# Nanobody mutations against an Eisenbergiella carrier domain-containing protein

The target is a carrier domain-containing protein from Eisenbergiella.

Target sequence: MMEKNIEKKVFNIFNKFVSGDRLDLLWNKERDSCLTSEIWGFSALDMLVLYFEIEKEFNIKAESYMVLEYGFSTVNKILRILQGGEVKG

Starting nanobody (both chains are numbered sequentially): QVQLQESGGGLVQPGGSLRLSCAASGSIFSIYALGWYRQAPGKQRELVAAILSSGSTGYADSVKGRFTISRDNAKNTVYLQMNSLKPEDTAVYYCTASDRAIRRDYWGQGTQVTVSS

The predicted pose of the binder on its target:
């Protein structure tokens, strides 16, 4: 229930970046692929907006550049962070 | 090819405001994100604000609450409203655009913002 709710919220955030058909493909196949790779194609601009959308939705705060560089590089890493934050909170 | 042209920079007192504009032209159909970087002398360039075609925005912590990015899709123009300016905001501000389909970033020539007494 909480895991599915978090994943659904993150999916809805990603829909602001990638069209529905393309997002469905990437979500099913590429959740471990780097968001800034050719596969997802996110620019630094996309990453800044993504960070903001996730912070707003889940009421979390980035602590350092290390979190942004390592923890948000793939969909599955984002989900692991948010699920860990849900357990803490 | 995408061309970006900034305007609106200048000299302003601390606490003042400026609005930067960036007009995008050329092959803009696959431009998904627009934004602003800044670079002070001797410093690394830093991302300040970004806006997606969806209207979603993001800001660097150093400008959050003071700067507002917006876009006018009819004019293909992005704006940066800068309020409560501080000397630390002094920099050359660059408009940038990202084309996700071909993974290419485009840059304007920059506009100088100077916040000084």
């Amino acid at each position: 229930m909480m895991e599915k709710n978090i994943e659904k919220k993150v999916f809805n955030i990603f829909n602001k970046f990638v069209s529905g058909d393309r997002l469905d493909l990437l979500w099913n196949k590429e959740r471990d692929s780097c968001l800034t790779s050719e596969i997802w194609g996110f620019s630094a601009l996309d990453m800044l907006v993504l960070y903001f959308e996730i912070e707003k939705e889940f009421n979390i705060k980035a602590e350092s550049y290390m979190v942004l560089e390592y923890g948000f590089s793939t969909v599955n890493k984002i989900l692991r962070i948010l699920q860990g934050g849900e357990v803490k909170g | 090819q995408v061309q970006l042209q900034e305007s609106g920079g200048g000299l302003v007192q601390p606490g003042g405001s400026l609005r930067l504009s960036c007009a995008a032209s050329g092959s803009i159909f696959s431009i998904y994100a627009l934004g602003w970087y800044r670079q002070a002398p001797g410093k690394q360039r830093e991302l300040v604000a970004a806006i997606l075609s969806s209207g979603s925005t993001g800001y660097a912590d150093s400008v959050k609450g003071r700067f507002t990015i917006s876009r006018d899709n009819a004019k293909n123009t992005v704006y940066l409203q800068m309020n409560s300016l501080k000397p630390e905001d002094t920099a050359v501000y660059y408009c940038t655009a990202s084309d996700r389909a071909i993974r290419r970033d485009y840059w304007g020539q920059g506009t100088q913002v100077t916040v000084s007494s």

All structures and binding outcomes here are computed predictions, with no affinity measurements behind them.

## CDR1 and CDR2 against the target's helices

The first mutant, S56N in CDR2, is expected to be a much weaker binder than the starting nanobody, which serves as the initial template. In the template, S56 forms a hydrogen bond with target E53. Asparagine can also form hydrogen bonds, but its amide is larger than the serine hydroxyl and may not fit the same space. The mutant has no reliably modelled complex, so this remains an inference, and S56 is kept.

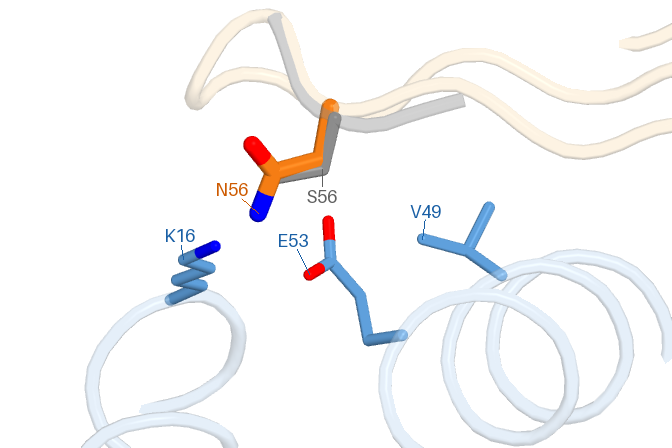
S56N is overlaid on the template's pose near target K16, V49 and E53, with the old side chain in gray, the new one in orange and target residues in blue. The close-ups each come from a single predicted structure, whose polar contacts are dashed; the text counts only contacts that most of the models share.

A33T, in CDR1, is predicted to strengthen binding. The original alanine rests against target L45. Threonine preserves that contact and also reaches target D46, both lying against it and forming a hydrogen bond with it. A side chain bearing a methyl and a hydroxyl plausibly suits a spot where a leucine adjoins an aspartate. Elsewhere, nanobody L52 now meets target K16, S54 forms a hydrogen bond with the K16 backbone, and R100 settles against target F17, while T96 loosens its contact with L45. This mutant becomes the template.

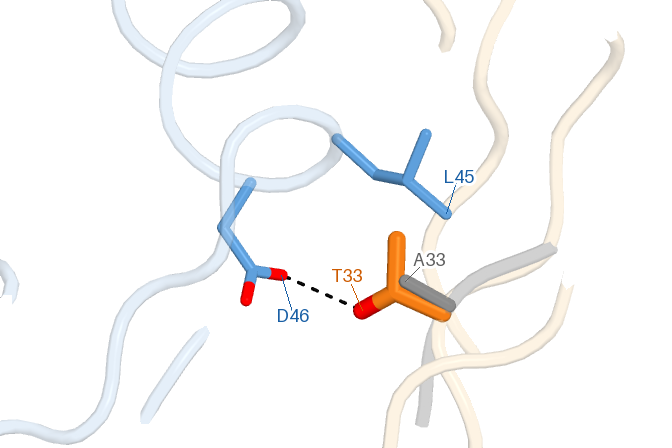
A33T is shown beside target L45 and D46.

Combining S54N, S56P and G58K in CDR2 is predicted to weaken binding greatly. The mutations replace the serines that form hydrogen bonds with target K16 and E53, and put a long, charged side chain where G58 only grazes the hydrophobic target residues L48, V49 and F52. Proline has no hydroxyl for E53 and restricts the backbone, while lysine seems a poor match for a nonpolar surface. No dependable pose emerges to show which matters most, and the template is unchanged.

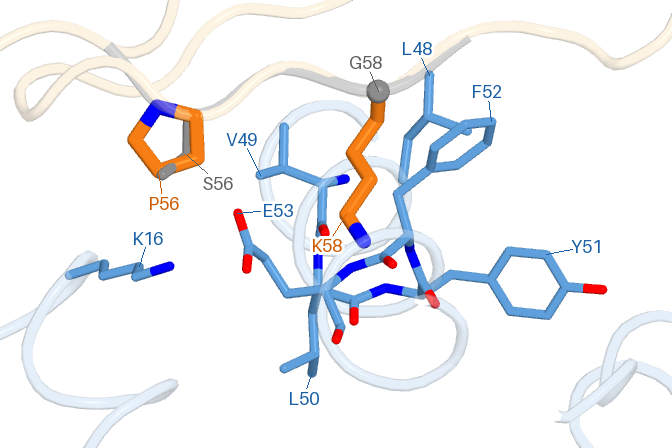
G58K and S56P are superimposed on the template's pose, with target K16 and L48 through E53.

With G35T in CDR1, the nanobody is expected to be a far weaker binder. G35 makes only marginal contact with target L45, which is already surrounded by nanobody T33, L47 and A50. The mutant cannot be placed on the target with confidence. One possible reading is that the absence of a side chain at position 35 leaves room that L45 or the neighbouring nanobody residues need. The glycine stays.

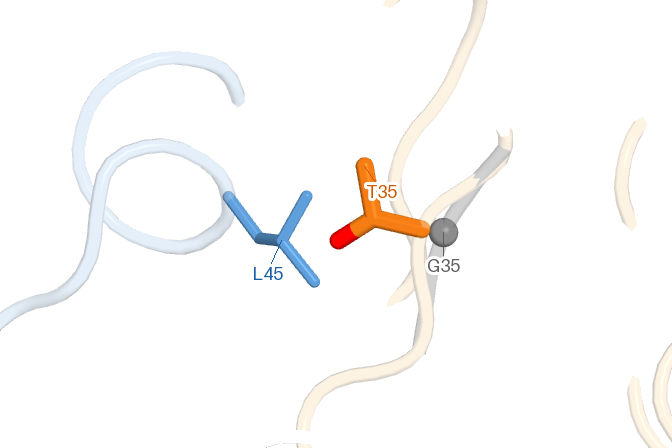
G35T is overlaid on the template's pose next to target L45.

The mutant carrying G35F, G58L and T96W is also predicted to bind much more weakly. In the template, G35 and CDR3 residue T96 lie at the fringe of target L45, and G58 skims L48, V49 and F52. Large hydrophobic side chains match this surface chemically, but they may need more space than it offers. Without a credible model of the complex, crowding cannot be traced to any one of them, and none is retained.

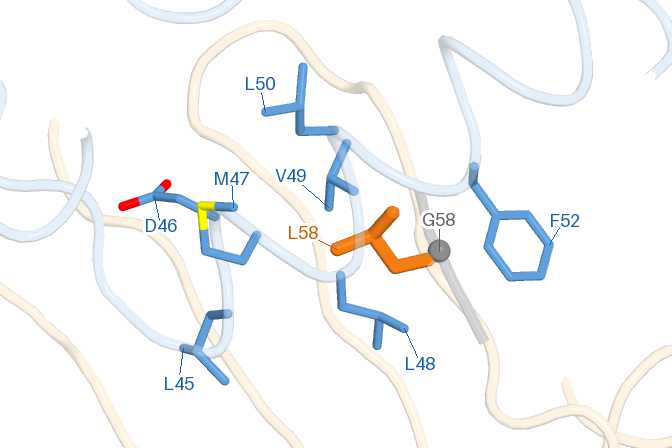
G58L is placed on the template's pose, with target residues L45 through L50 and F52.

Together, the CDR2 mutations A50L, I51V and S56F are predicted to weaken binding sharply. A50 sits directly against target L45, I51 is only just in contact with V49, and S56 supplies the hydrogen bond to E53. Leucine may overfill the space beside L45, and phenylalanine replaces the hydroxyl with a bulky ring beside a carboxylate. The pose is too uncertain to test either explanation, and the A33T template stands.

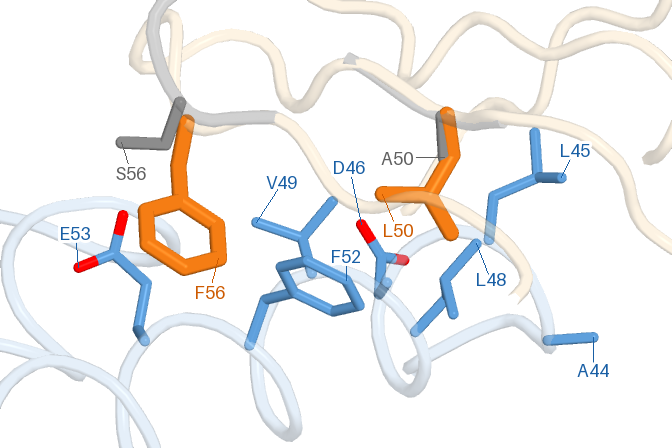
A50L and S56F are superimposed on the template's pose among target A44, L45, D46, L48, V49, F52 and E53.

L34M, S54D and T57Y together yield a nanobody that is expected to be a stronger binder. At position 54, the serine's hydrogen bond to the backbone of target K16 gives way to a salt bridge between the aspartate and that lysine. M34 in CDR1 remains as peripheral to target L45 as the leucine was. Y57 brushes target V49 and F52, as the threonine did, and extends to E53.

Nearby, nanobody S56 now forms a hydrogen bond with K16 and lies against E53, and R100 adds close contact with target D46. The salt bridge is the most conspicuous change, but this mutant cannot assign the gain to a single mutation. All three are carried into the new template.

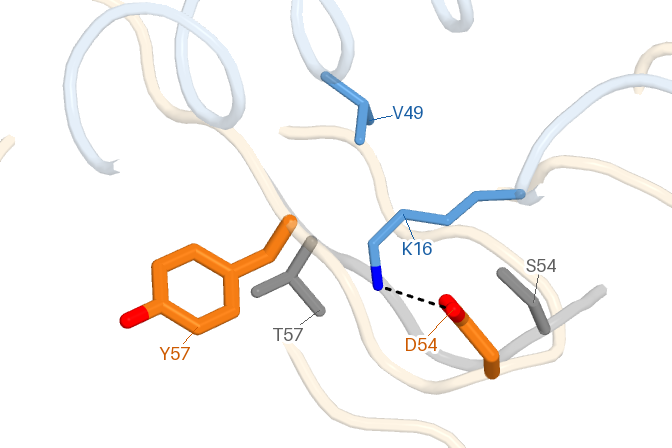
T57Y and S54D are shown with target K16 and V49.

## CDR3 and the surface around target L45 and D46

A large loss of predicted binding follows from S56T, Y59K and R100D. In the template, R100 of CDR3 forms a salt bridge with target D46 and a hydrogen bond with the F17 backbone, and lies along F17, G41, F42 and D46. Aspartate gives up these interactions and brings a negative charge close to D46, which is probably repulsive.

In CDR2, T56 touches target K16, V49 and E53 but lacks the serine's hydrogen bond, and K59 still meets target F52, though without an aromatic ring. Nanobody Y57 gains contact with F52, but D61 comes near the like-charged target E55, and T33, Y37 and L47 lose packing against D46, L45 and A44, respectively. The charge reversal is a likely contributor, although it is not isolated. The template is retained.

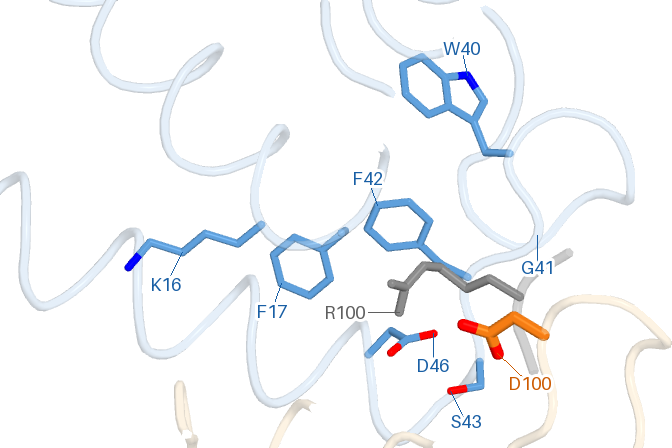
R100D is shown with target K16, F17, W40, G41, F42, S43 and D46.

The combination of L52F, G58S and S98L is expected to make a much weaker binder. Nanobody L52 fits against target K16, F17 and V49, where a rigid aromatic ring may be harder to accommodate. G58S adds a polar group beside the hydrophobic target residues L48, V49 and F52, and S98L removes the CDR3 hydroxyl that forms a hydrogen bond with target S43. These are only candidate causes, since no trustworthy pose is obtained. The mutations are discarded.

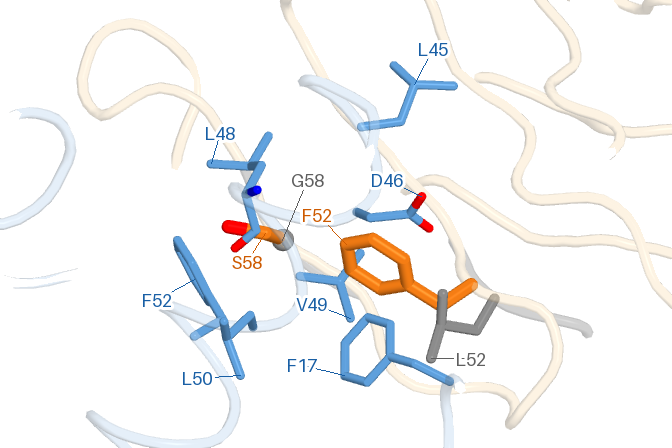
L52F and G58S are overlaid on the template's pose, with target F17, L45, D46, L48, V49, L50 and F52.

G35S alone is predicted to weaken binding substantially. The serine makes fuller contact with target L45 than the glycine does, but nanobody T33 loses both its hydrogen bond and its packing with target D46, and L52 loses contact with K16. Even a small side chain here appears to shift how the nanobody sits, gaining a local contact at the expense of others. This agrees with the threonine and phenylalanine mutants, and G35 remains.

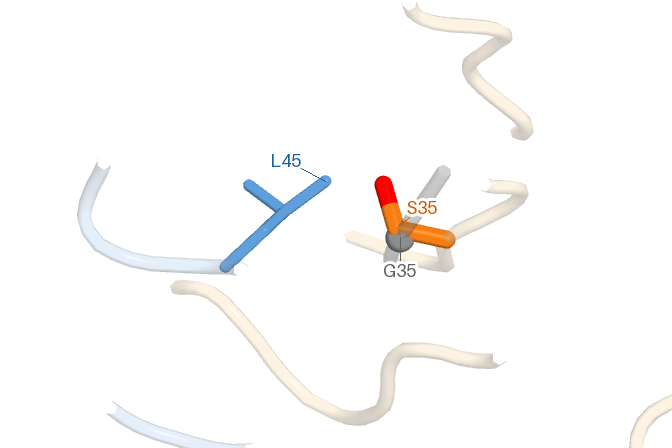
G35S is shown beside target L45.

I51V, D54E and D105Y together leave predicted binding essentially unchanged. V51 stays at the margin of target V49, like the isoleucine. The longer E54 lies against target K16 but no longer forms the salt bridge. In CDR3, where D105 scarcely reached target S43, the tyrosine rests on S43 and forms a hydrogen bond with the A44 backbone. Nanobody Y57 also gains contact with target F52, and K64 forms a salt bridge with E55. Gains and losses may cancel, or these contacts may simply matter little. The template is not replaced.

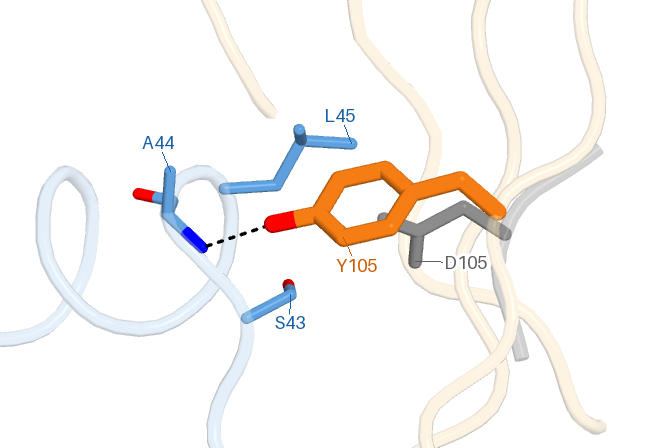
D105Y is shown with target S43, A44 and L45.

## The rim at target K16 and F52

With T33N, S56Q and Y59W, predicted binding falls far below that of the template. Nanobody T33 normally engages target L45 and D46, S56 sits between K16 and E53, and Y59 lies against F52. Each replacement keeps the broad character of the original, polar or aromatic, but changes its shape and reach. This suggests that matching the chemical class is not enough at one or more of these sites, though the modelled pose is too doubtful to say which. None is adopted.

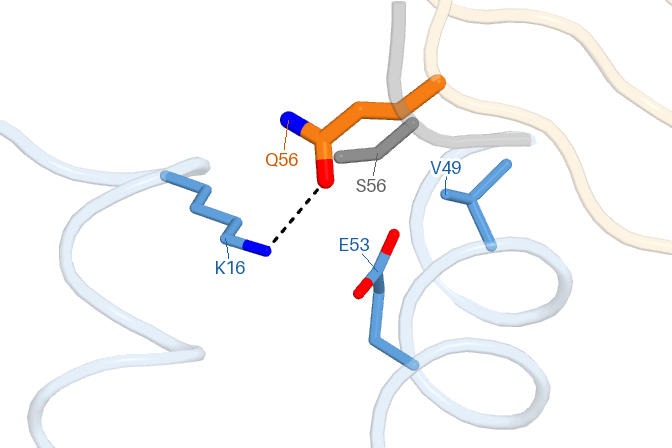
S56Q is shown with target K16, V49 and E53.

The mutant with G35S, L52F and Y59W is expected to be a far weaker binder. It adds bulk beside target L45, at the L52 contact with target K16, F17 and V49, and against target F52, and it has no convincing bound model. Because G35S is strongly unfavorable by itself, the result says little about the two aromatic substitutions. The template is kept.

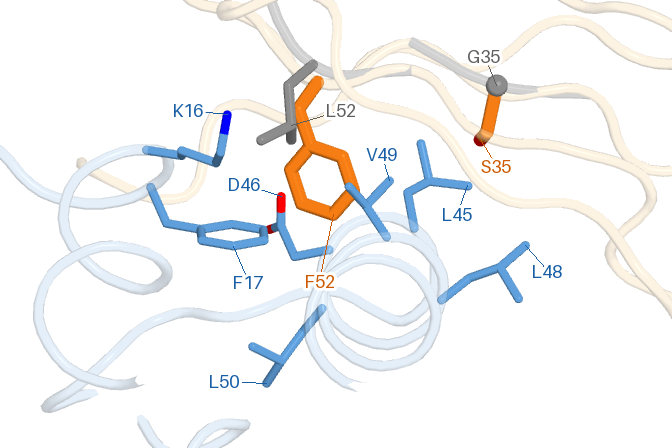
L52F and G35S are superimposed on the template's pose, with target K16, F17, L45, D46, L48, V49 and L50.

D54G is predicted to bind about as well as the template. Glycine removes the salt bridge to target K16 and makes no persistent target contact of its own. Nanobody S56 also loses its hydrogen bond to K16 and its packing against E53. As with the glutamate mutant, the salt bridge appears dispensable, perhaps because water competes effectively for charges at the rim. It is therefore unlikely to be the sole source of the earlier gain from L34M, S54D and T57Y. With no advantage to glycine, D54 stays.

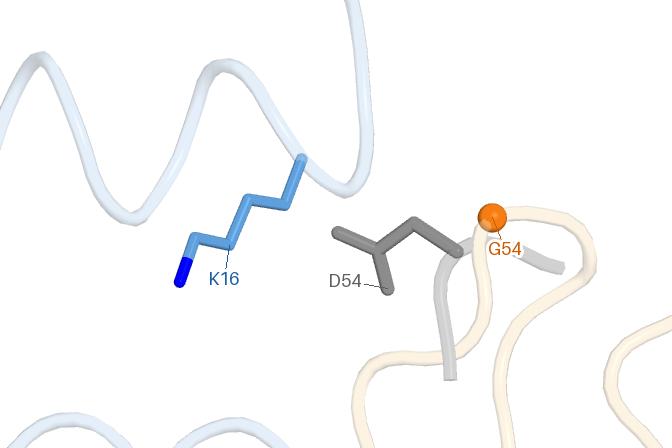
D54G is shown next to target K16.

## CDR3 against the target's T36 to S43 loop

Y59W, R100Q and R103L are jointly predicted to weaken binding by a wide margin. W59 still lies against target F52, but Q100 only grazes target F17, losing the arginine's backbone hydrogen bond and its salt bridge with D46. In the template, R103 forms a hydrogen bond with the backbone of target T36, runs along S37, E38 and G41, and pairs with the charge of E38. Leucine keeps only nonpolar contact with E38 and G41.

Nanobody T33, Y37 and K64 also lose packing against target D46, L45 and F52, respectively. Removing both positive charges from this acidic region is a plausible cause, although the mutations are not separated. The template is unchanged.

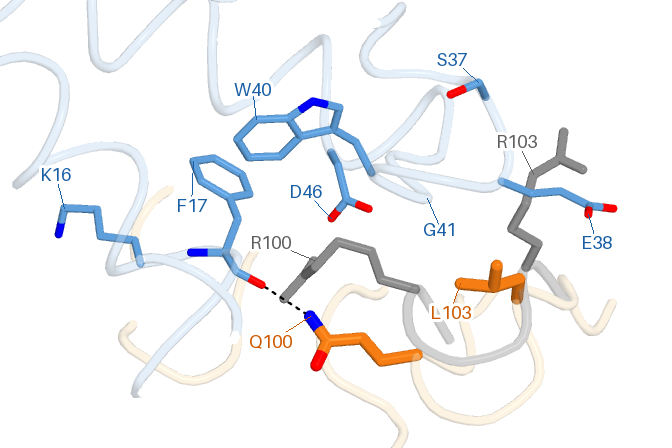
R100Q and R103L are shown with target K16, F17, S37, E38, W40, G41 and D46.

A much weaker binder is also expected from G35T, Y59G and R103H. Y59G strips away the ring that contacts target F52. Histidine is shorter than arginine and mostly neutral, so it is unlikely to reproduce the interactions with target T36 and E38. The complex cannot be modelled reliably, and G35T beside target L45 could account for the loss by itself. These mutations are not carried forward.

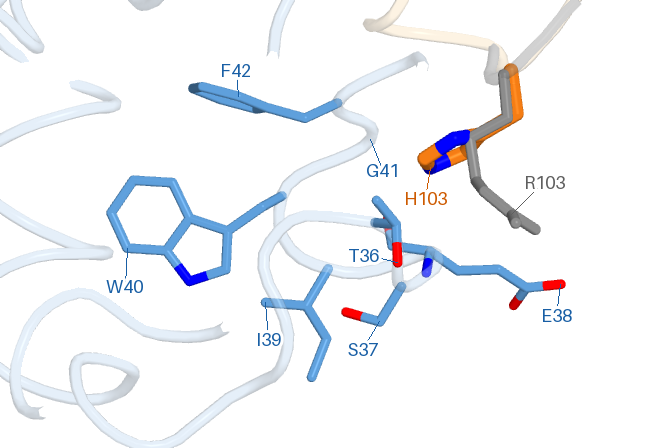
R103H is overlaid on the template's pose along target residues T36 through F42.

T33A, Y57T and R103K together are predicted to weaken binding severely. A33 keeps contact with target L45 but loses D46, undoing a mutation that was favorable alone. T57 still skims target V49 and F52 but no longer reaches E53. K103 preserves the positive charge and touches target E38, yet forms no salt bridge, and its hydrogen bond goes to the backbone of S37 instead of T36. Arginine's broad guanidinium group may be better able to engage the backbone and carboxylate at once.

Nanobody A50 gains contact with target L48 and K64 pairs with E55, while Y37, S56 and R100 lose packing against L45, E53 and G41, respectively. The lysine's share of the loss cannot be separated from that of the two reversions, and the template stands.

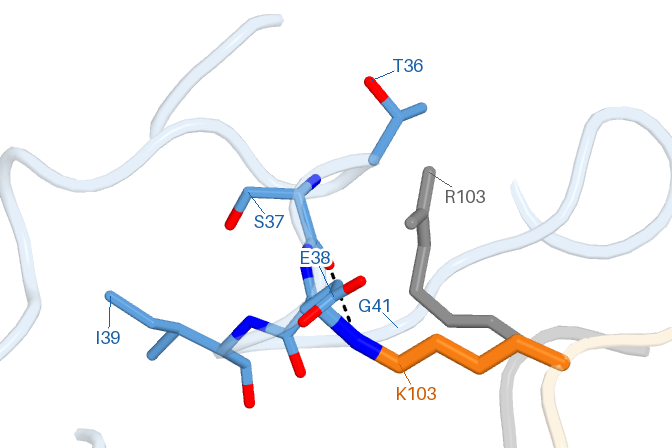
R103K is shown with target T36, S37, E38, I39 and G41.

## The overall interface

The best design carries A33T, L34M, S54D and T57Y. It is expected to be a much stronger binder than the starting nanobody, and its interface is modelled with confidence.

Final sequence: QVQLQESGGGLVQPGGSLRLSCAASGSIFSIYTMGWYRQAPGKQRELVAAILSDGSYGYADSVKGRFTISRDNAKNTVYLQMNSLKPEDTAVYYCTASDRAIRRDYWGQGTQVTVSS

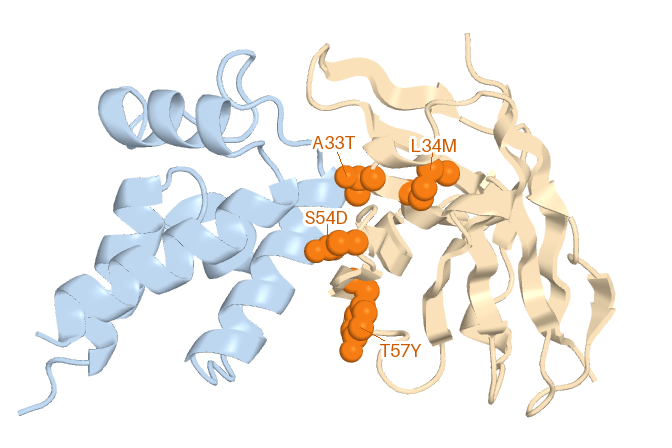
The final complex is shown with the target in pale blue, the nanobody in pale orange and the side chains that differ from the start as orange spheres.

The predictions favor a close fit around target L45, provided by nanobody T33, Y37, L47, A50 and T96, with glycine at position 35. Threonine at position 33 is the best-supported improvement, offering nonpolar contact to L45 and a hydroxyl to target D46. Along the helical surface, the favored design has leucine at 52 against target K16, F17 and V49, a small serine at 56 between K16 and E53, and Y59 and K64 against target F52. Position 54 is more permissive, and the individual contributions of M34 and Y57 remain unresolved.

In CDR3, the predictions favor arginines at 100 and 103, which pair with target D46 and E38 while forming hydrogen bonds with the backbone, and a serine at 98 for target S43. The evidence for these residues comes from combined mutations, as does the caution against bulk at positions 50, 52, 58 and 96. The changes to avoid on predicted grounds are adding a side chain at 35, enlarging S56, and removing or reversing the positive charges that face the target's acidic residues.